Design review: a minibinder for the DUF4878 domain-containing protein from Parabacteroides

The target is a DUF4878 domain-containing protein from Parabacteroides, and the sequence used may be one domain of it.

Target sequence: MKLTKQTFVFSLLILLLASCSGNNNTPEAVALSFTKDIYTANFDKTKKVCTEEAKKVMDMFPAMMETYIPIMKKSNPKIEIKKCDIDESGTEATVTLNVINGLNMMKGKINTDPDPQTATVYLQKEEDKWLVSRFK

Starting minibinder: SKLAKFLRSIIEDISDFAEKYLDDSEKEFLNDILDDLADFLKKFDDDDDDDFDDDERFALKFLENIIKALKKKNPEVAEKILKKIKKFLKKQ

Predicted structure:
């Protein structure tokens, strides 16, 4: 029983380091990078972490967001992980993020409300990589 | 308002476009946005005011940008929808 407490502490510390170290092979790190690139209008950059289907969605963004790209590039959005849920098989994840000072796409303005906007990123694991499959 | 009802008819035209010309992933993404926008526009249904609200004007611009993005899939159908918007605005 002596190893139980030390084993739990080391296991918890290892999990925190993997999650907090900016490991590009975690759903949190991928979702954070993807969401930052969306809200700073780096749409081509987002495709590097997308499934083939999500890349097709990202192809619509340059035209769809054309009039707002200058505002988005001058904004200084802050993106924070709110929650990450990984399914039982370890192959699908859902990441919920807070977006502070980001474009409100419904109003075409930078959001100044005290409550941050919420973004949701859905990911699937393909060949040991986490890729964005859908988002809202 | 007259604009909000018109914009919802444009949302229907874009949804029909998506059904015919987009794959499942593109369709799902666009339909989520269109559903949210249609719900947002419902708050203007009881307004008889002739003046267009700024949020309604933004919704119009956003829909125009969506249709521009769809030109890549079918430029003739996308242009028909844009002409429908132009005709509506000329009458106002």
């Amino acid at each position: 029983m002596k190893l139980t407490k030390q084993t739990f502490v080391f296991s918890l510390l290892i999990l925190l380091l993997a999650s907090c170290s900016g490991n590009n092979n975690t759903p949190e790190a991928v979702a954070l990078s993807f969401t930052k690139d969306i809200y700073t209008a780096n749409f081509d950059k987002t495709k590097k972490v997308c499934t083939e289907e999500a890349k097709k969605v990202m192809d619509m963004f340059p035209a769809m967001m054309e009039t707002y790209i200058p505002i988005m590039k001058k904004s200084n959005p802050k993106i924070e992980i709110k929650k990450c849920d990984i399914d039982e098989s370890g192959t699908e994840a859902t990441v919920t993020l807070n977006v502070i000072n980001g474009l409100n796409m419904m109003k075409g303005k930078i959001n100044t409300d005290p409550d941050p906007q919420t973004a949701t990123v859905y990911l699937q694991k393909e060949e040991d990589k986490w890729l964005v499959s859908r988002f809202k | 308002s007259k604009l909000a009802k018109f914009l919802r008819s444009i949302i229907e035209d874009i949804s029909d476009f998506a059904e015919k010309y987009l794959d499942d992933s593109e369709k799902e993404f666009l339909n989520d946005i269109l559903d949210d926008l249609a719900d947002f526009l419902k708050k203007f249904d009881d307004d008889d005011d002739d003046d267009f609200d700024d949020d309604e004007r933004f919704a119009l611009k956003f829909l125009e940008n969506i249709i521009k993005a769809l030109k890549k899939k079918n430029p003739e159908v996308a242009e028909k929808i844009l002409k429908k918007i132009k005709k509506f605005l000329k009458k106002q």

Every structure and every verdict on binding below is computed; nothing here has been measured.

The first round makes two swaps on the binder's third helix, Phe62Met and Asn65Val. The pair is predicted to bind far worse, and the starting design remains the working design. Phe62 only grazes the target's Met64, Met65 and Met105, whereas Asn65 sits against Met64 and hydrogen-bonds both to that residue's backbone and to Thr67. The variant has no reliable predicted placement, so its new contacts can't be read. Valine's side chain cannot hydrogen-bond, which may be part of the trouble, but the two swaps are not separated.

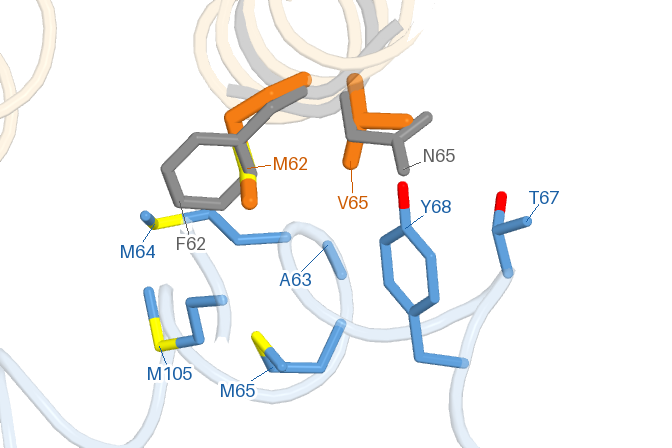
Phe62Met and Asn65Val, with the old side chains in gray, the new ones in orange and the target's Met64, Met65, Thr67 and Met105 among the residues in blue. Only one of the repeated predictions is pictured each time, with dashes for its possible hydrogen bonds; the text follows the consensus of the predictions, so the two can differ.

Next come Glu28Asp and Leu37Ala, both on the second helix. Together they are predicted to be harmless, scoring level with the working design, which is kept. Glu28 forms a salt bridge with the target's Arg134, and the shorter Asp28 loses it. Leu37 rests on the target's Met106, and Ala37 still does. The salt bridge therefore seems to add little here, perhaps because a charge pair at the edge of an interface is easily replaced by water.

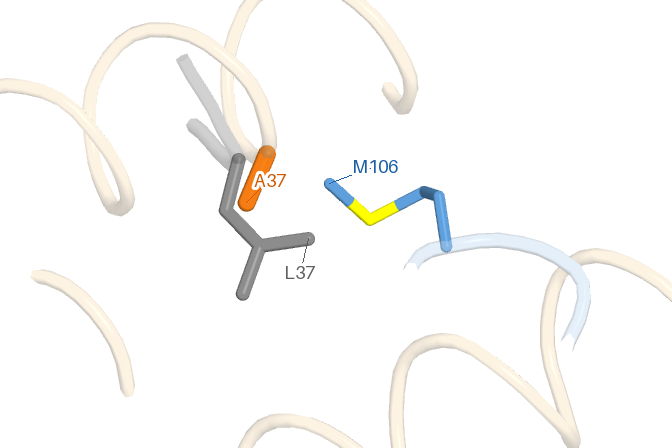
Leu37Ala beside the target's Met106.

The third round combines Glu26Leu, Phe29Val and Asp36Glu on the second helix. It scores far below the working design, which stays. Phe29 fills a greasy patch made by the target's Val57, Met60, Phe61, Met64 and Phe135; Val29 reaches only Val57. Leu26 trades its neighbor Lys56 for Val57 and Met60, and residue 36 merely skims Met106 either way. The lost bulk at 29 is the likeliest cause, though Glu26Leu can't be cleared.

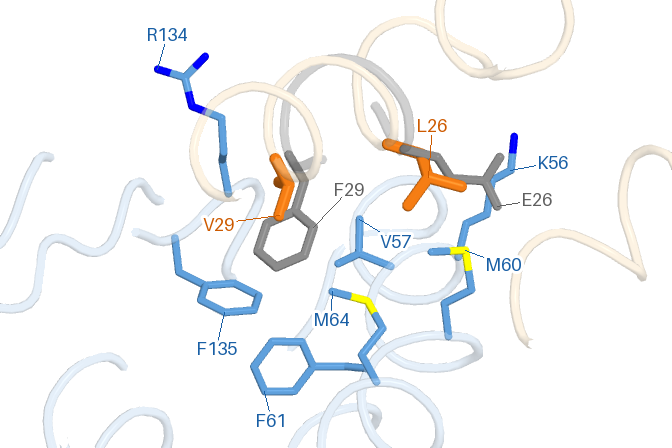
Phe29Val and Glu26Leu near the target's Lys56, Val57, Met60, Phe61, Met64 and Phe135.

Asn65Tyr and Leu70Tyr, two swaps on the third helix, make up the next round. The prediction is again far worse, and the working design is unchanged. Asn65 has the contacts with Met64 and Thr67 described above, while Leu70 only brushes the target's Met60. With two large tyrosines in place, no dependable pose is predicted. Crowding is a plausible reason, but the contacts can't show it.

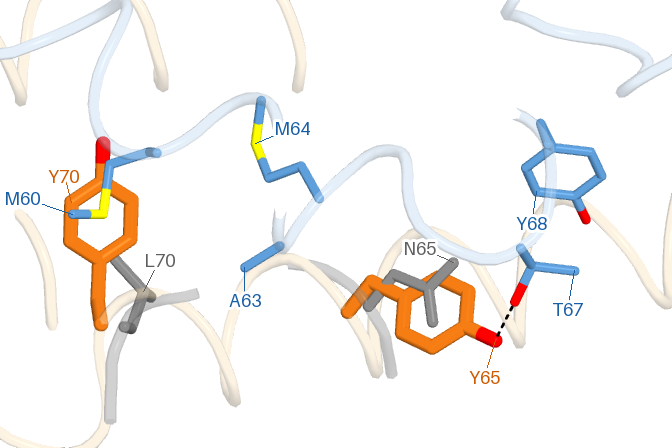
Asn65Tyr and Leu70Tyr near the target's Met60, Met64, Thr67 and Tyr68.

A milder pair follows: Leu37Ile on the second helix and Lys61Gln on the third. It is predicted to bind about as well as the working design, so nothing is carried forward. Ile37 keeps the contact with the target's Met106, one greasy side chain standing in for another. Lys61 lies against Thr67, and Gln61 lightly touches Thr67 and Tyr68.

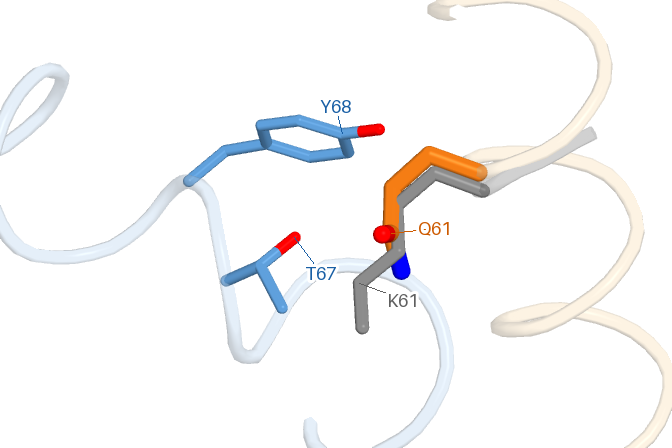
Lys61Gln near the target's Thr67 and Tyr68.

The sixth round swaps Glu26Gln on the second helix and Phe58Val on the third. This one is predicted to bind better, and both swaps enter the working design. Gln26 still lies on the target's Lys56, gains a hydrogen bond to its backbone and also meets Val57 and Met60. Phe58 touches Tyr68, Met105, Met106, Lys107 and Gly108, but Val58 keeps only Lys107. Since contacts are lost at 58, the new hydrogen bond at 26 may account for the gain, yet no variant tests either swap alone.

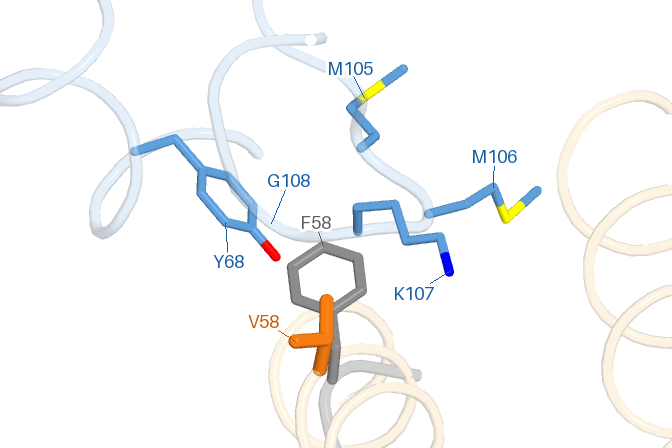
Phe58Val near the target's Tyr68, Met105, Met106, Lys107 and Gly108.

On this new base, Leu37Ile, Lys61Met and Phe62Arg are tried together. The trio scores about level, and the working design stays as it is. Ile37 loosens its hold on the target's Met106, Met61 grazes Thr67 much as Lys61 does, and Arg62 keeps Phe62's contact with Met105. The long aliphatic part of arginine may be enough to cover that methionine.

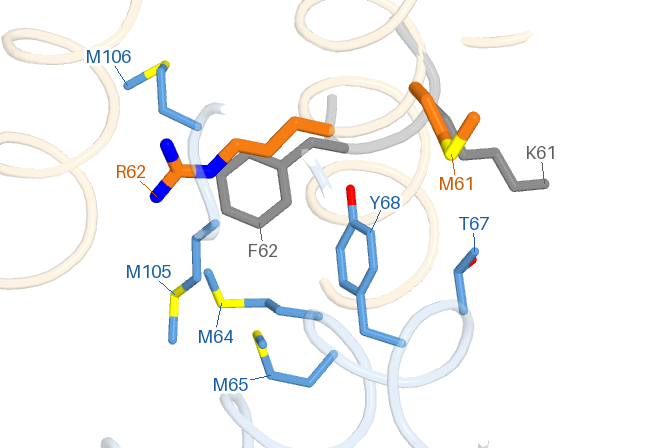
Phe62Arg and Lys61Met near the target's Thr67, Tyr68 and Met105.

Ser25Leu, near the start of the second helix, is then paired with Leu37Ile. The result is predicted to be harmless, neither gain nor loss, and is not carried forward. Ser25 hydrogen-bonds to the backbone of the target's Glu53. Leu25 gives that up but spreads over Glu53, Ala54, Val57 and Arg134, so nonpolar contact may offset the lost polar one. Ile37 stays on Met106.

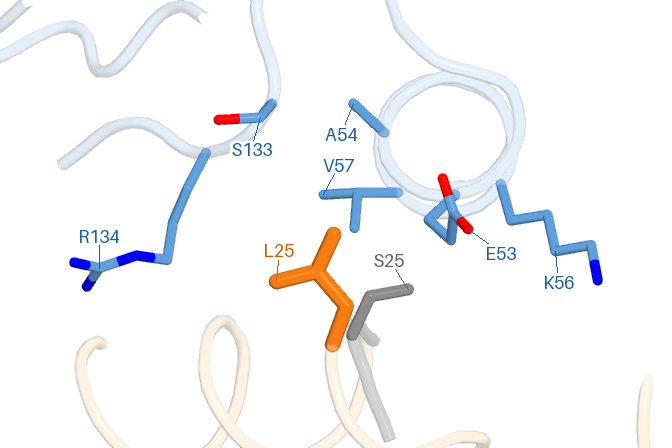
Ser25Leu near the target's Glu53, Ala54, Val57 and Arg134.

Two third-helix swaps, Asn65Ile and Lys72Glu, come next. They are predicted to bind far worse, and the working design holds. Ile65 touches the target's Met64 and Tyr68 but loses the hydrogen bond to Thr67, which its nonpolar side chain cannot make. Residue 72 has only slight contact, with Asp59 before and Ala63 after. The binder's Asp55 also loses its salt bridge with the target's Lys107. The missing polar partner for Thr67 is a reasonable suspect, with Lys72Glu unresolved.

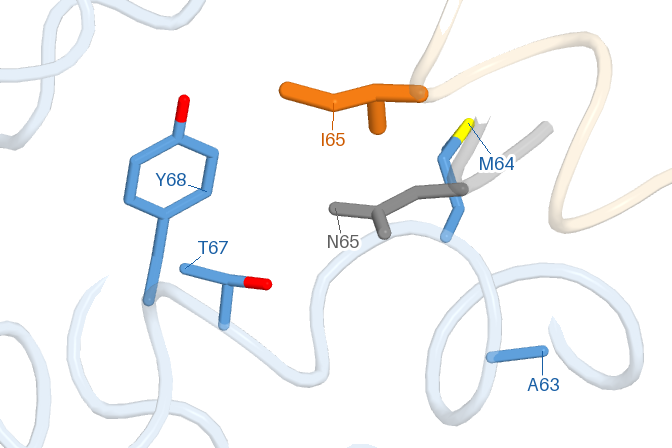
Asn65Ile near the target's Met64, Thr67 and Tyr68.

The next round joins Ser25Asp on the second helix to Asp55Asn on the third. It scores far below the working design, which is retained. Asp25 remains beside the target's Glu53 without the hydrogen bond, placing two negative charges close together. Asn55 has no charge with which to keep the salt bridge to Lys107. Repulsion at 25 is one likely factor, but the effects of the two swaps are not separated.

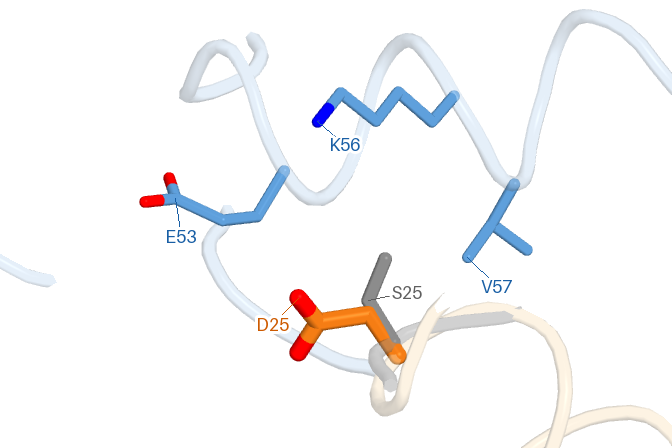
Ser25Asp near the target's Glu53, Lys56 and Val57.

Ser25Leu returns, now with Asp55Glu and Val58Ile. Taken together, these are predicted to be harmless, and the working design does not change. Leu25 again covers the target's Glu53, Ala54, Val57 and Arg134. Glu55 only skims Lys107 and loses the salt bridge, while Ile58 keeps Val58's contact with that lysine. Losing the salt bridge is evidently tolerable in this setting, where residue 55 stays negative.

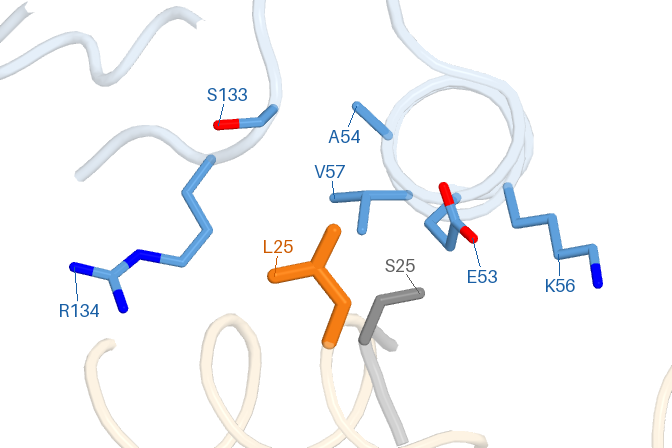
Ser25Leu near the target's Glu53, Ala54, Val57 and Arg134, from the round that also changes residues 55 and 58.

Three third-helix swaps follow: Asp55Tyr, Asn65Tyr and Ala69Leu. The prediction is far worse, and none is kept. Tyr55 has no lasting contact with the target, so the salt bridge with Lys107 goes. Tyr65 moves to the target's Tyr68 and Met105, hydrogen-bonding to the latter's backbone, but leaves Met64 and Thr67. Leu69 meets Met60 instead of Ala63 and Met64. New contacts do not rescue this combination, and blame can't be divided among the three.

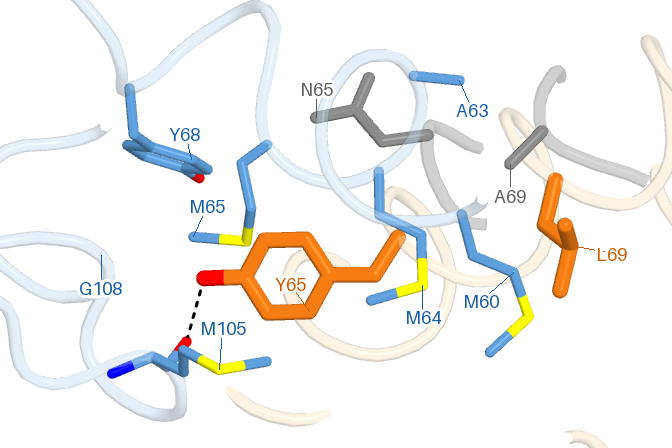
Asn65Tyr and Ala69Leu near the target's Met60, Ala63, Met64, Tyr68 and Met105.

Lys61Gln, Phe62Trp and Leu70Val, all on the third helix, form the next round. It is predicted to bind better, and all three swaps join the working design. Phe62 touches only the target's Met105. Trp62 covers Met64, Met65, Tyr68 and Met105 and hydrogen-bonds to the backbone of Met105. Gln61 settles on Thr67, and residue 70 grazes Met60 before and after. Tryptophan's large aromatic surface and its polar N–H suit this mixed site, though the gain belongs to the trio.

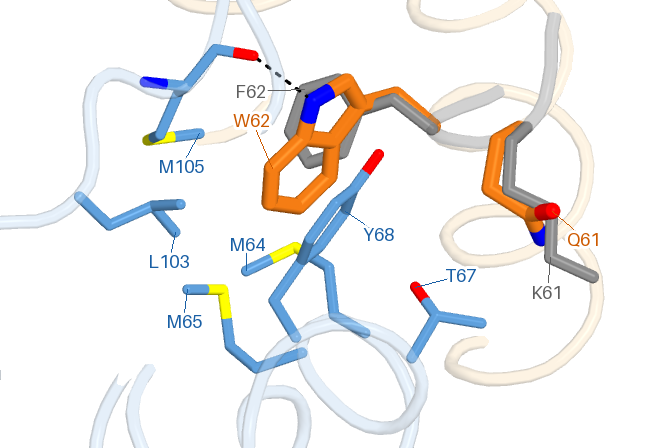
Phe62Trp and Lys61Gln near the target's Met64, Met65, Thr67, Tyr68 and Met105.

Arg8Leu on the first helix is now combined with Leu30Ile and Asp32Met on the second. The variant scores about the same, so the working design is left alone. Residue 8 is away from the target in both versions. Ile30 keeps the contact with the target's Met60, as a similar greasy side chain can, and Met32 exchanges a faint touch on Arg134 for contact with Lys136.

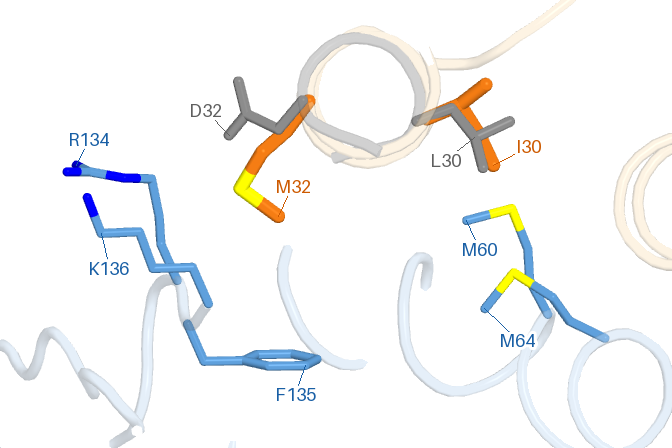
Leu30Ile and Asp32Met near the target's Met60, Arg134 and Lys136.

Asp23Thr, in the loop before the second helix, is paired with Glu28Asp. The pair is predicted to be neither better nor worse, and is set aside. Thr23 still rests on the target's Lys56, so a negative charge does not appear essential there. Asp28 loses even the light touch on Arg134 that Glu28 has in this design. Ser25's hydrogen bond to the backbone of Glu53 also disappears, without visible cost.

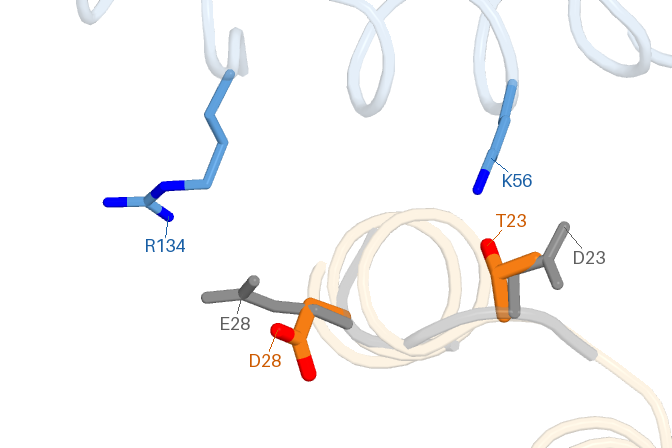
Asp23Thr and Glu28Asp near the target's Lys56 and Arg134.

Leu30Arg and Phe40Trp on the second helix arrive with Val70Asn on the third. This round is predicted to be harmful, scoring far below the working design, which stands. Leu30 sits on the target's Met60, Phe40 on Met106, and Val70 barely reaches Met60. The variant yields no trustworthy pose. Placing a charged arginine where leucine meets a methionine is a likely problem, but the three swaps can't be told apart.

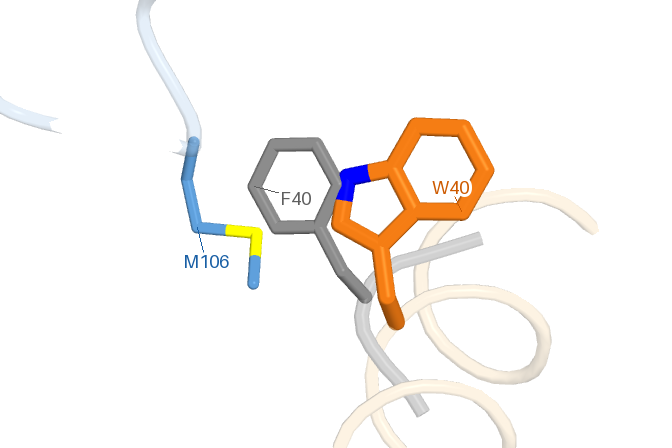
Phe40Trp near the target's Met106, with the variant laid onto the earlier design's pose.

Asp23Thr comes back with Asn74Gly, in the loop after the third helix, and Pro75Lys, in the fourth helix. Predicted binding is about the same, and the working design is unchanged. Thr23 now only lightly touches the target's Glu53 and Lys56. Residues 74 and 75 have no steady contact with the target before or after, which fits their small effect.

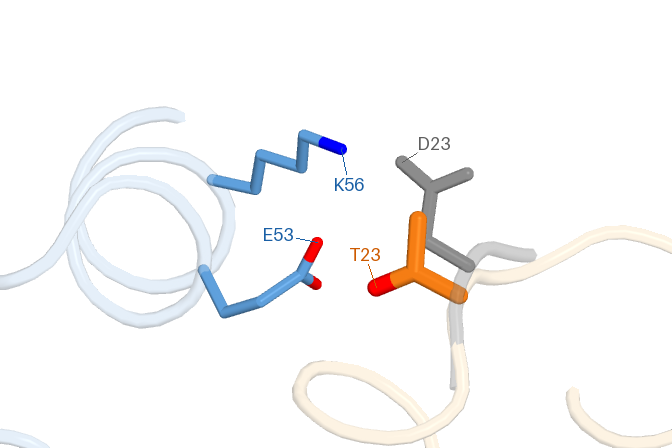
Asp23Thr near the target's Glu53 and Lys56.

The last round swaps Asp32Glu and Phe40Val on the second helix and Trp62His on the third. It scores level with the working design, and nothing is carried forward. His62 gives up the target's Met64 and Met65 but keeps Tyr68, Met105 and the hydrogen bond to the latter's backbone. Val40 still covers Met106, and Glu32 stays at the margin near Arg134 and Lys136. The contacts His62 preserves may matter more than those it loses.

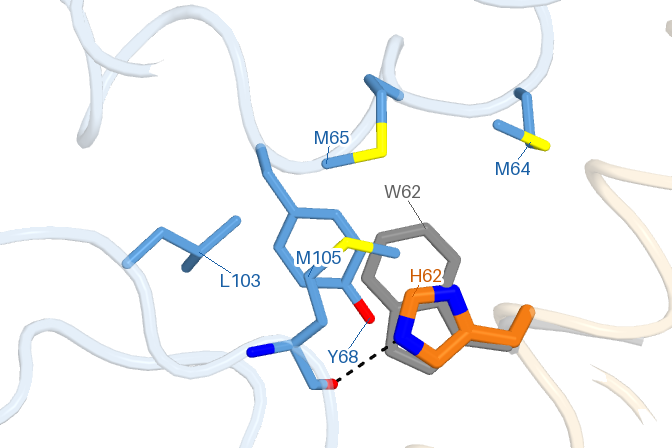
Trp62His near the target's Met64, Met65, Tyr68 and Met105.

The best design overall is thus the start plus Glu26Gln, Phe58Val, Lys61Gln, Phe62Trp and Leu70Val, and it is predicted to bind far better than the start.

Final design: SKLAKFLRSIIEDISDFAEKYLDDSQKEFLNDILDDLADFLKKFDDDDDDDFDDDERVALQWLENIIKAVKKKNPEVAEKILKKIKKFLKKQ

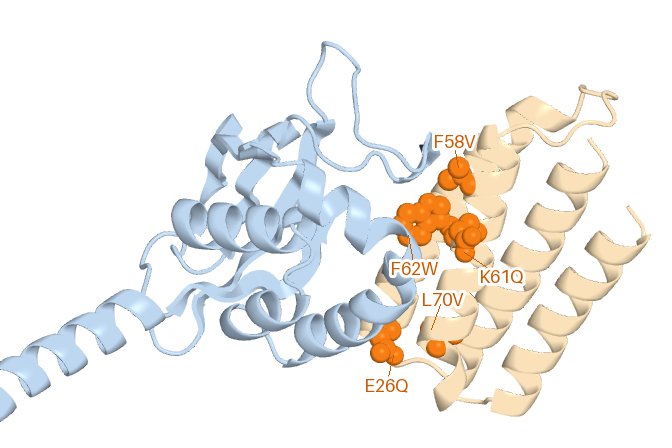
The whole final complex, with the target in pale blue, the binder in pale orange and the side chains that differ from the start as orange spheres.

For the next binder, the predictions favor covering the target's methionine-rich surface with the second and third helices while meeting its few polar points. Asn65 is the position to protect: valine, isoleucine and tyrosine all appear only in far worse combinations, and each gives up or fails to show the hydrogen bond to Thr67. Phe29 should stay large and greasy for the pocket around Val57, Met60, Phe61, Met64 and Phe135, since its one replacement, valine, falls in a far worse round. At 62, an aromatic side chain that can also hydrogen-bond to the backbone of Met105 looks best; tryptophan arrives with a gain and histidine holds level, though arginine is tolerated in an earlier design. Gln26 is worth keeping for its hydrogen bond to the backbone of Lys56, with the caution that it arrives alongside Phe58Val.

Other places are more forgiving. Residue 37 needs only a nonpolar side chain against Met106, and valine serves at 40. Leucine or isoleucine suits 30 beside Met60, and valine or isoleucine suits 58 beside Lys107. Position 25 takes serine or leucine, but aspartate next to Glu53 is best avoided. At 55, a negative charge near Lys107 is the safer choice: glutamate is harmless, while asparagine and tyrosine occur only in losing combinations. The charges at 23 and 28 appear replaceable. Arginine at 30, tryptophan at 40 and leucine at 69 also carry some suspicion, none of it proven, because each was tried only in company.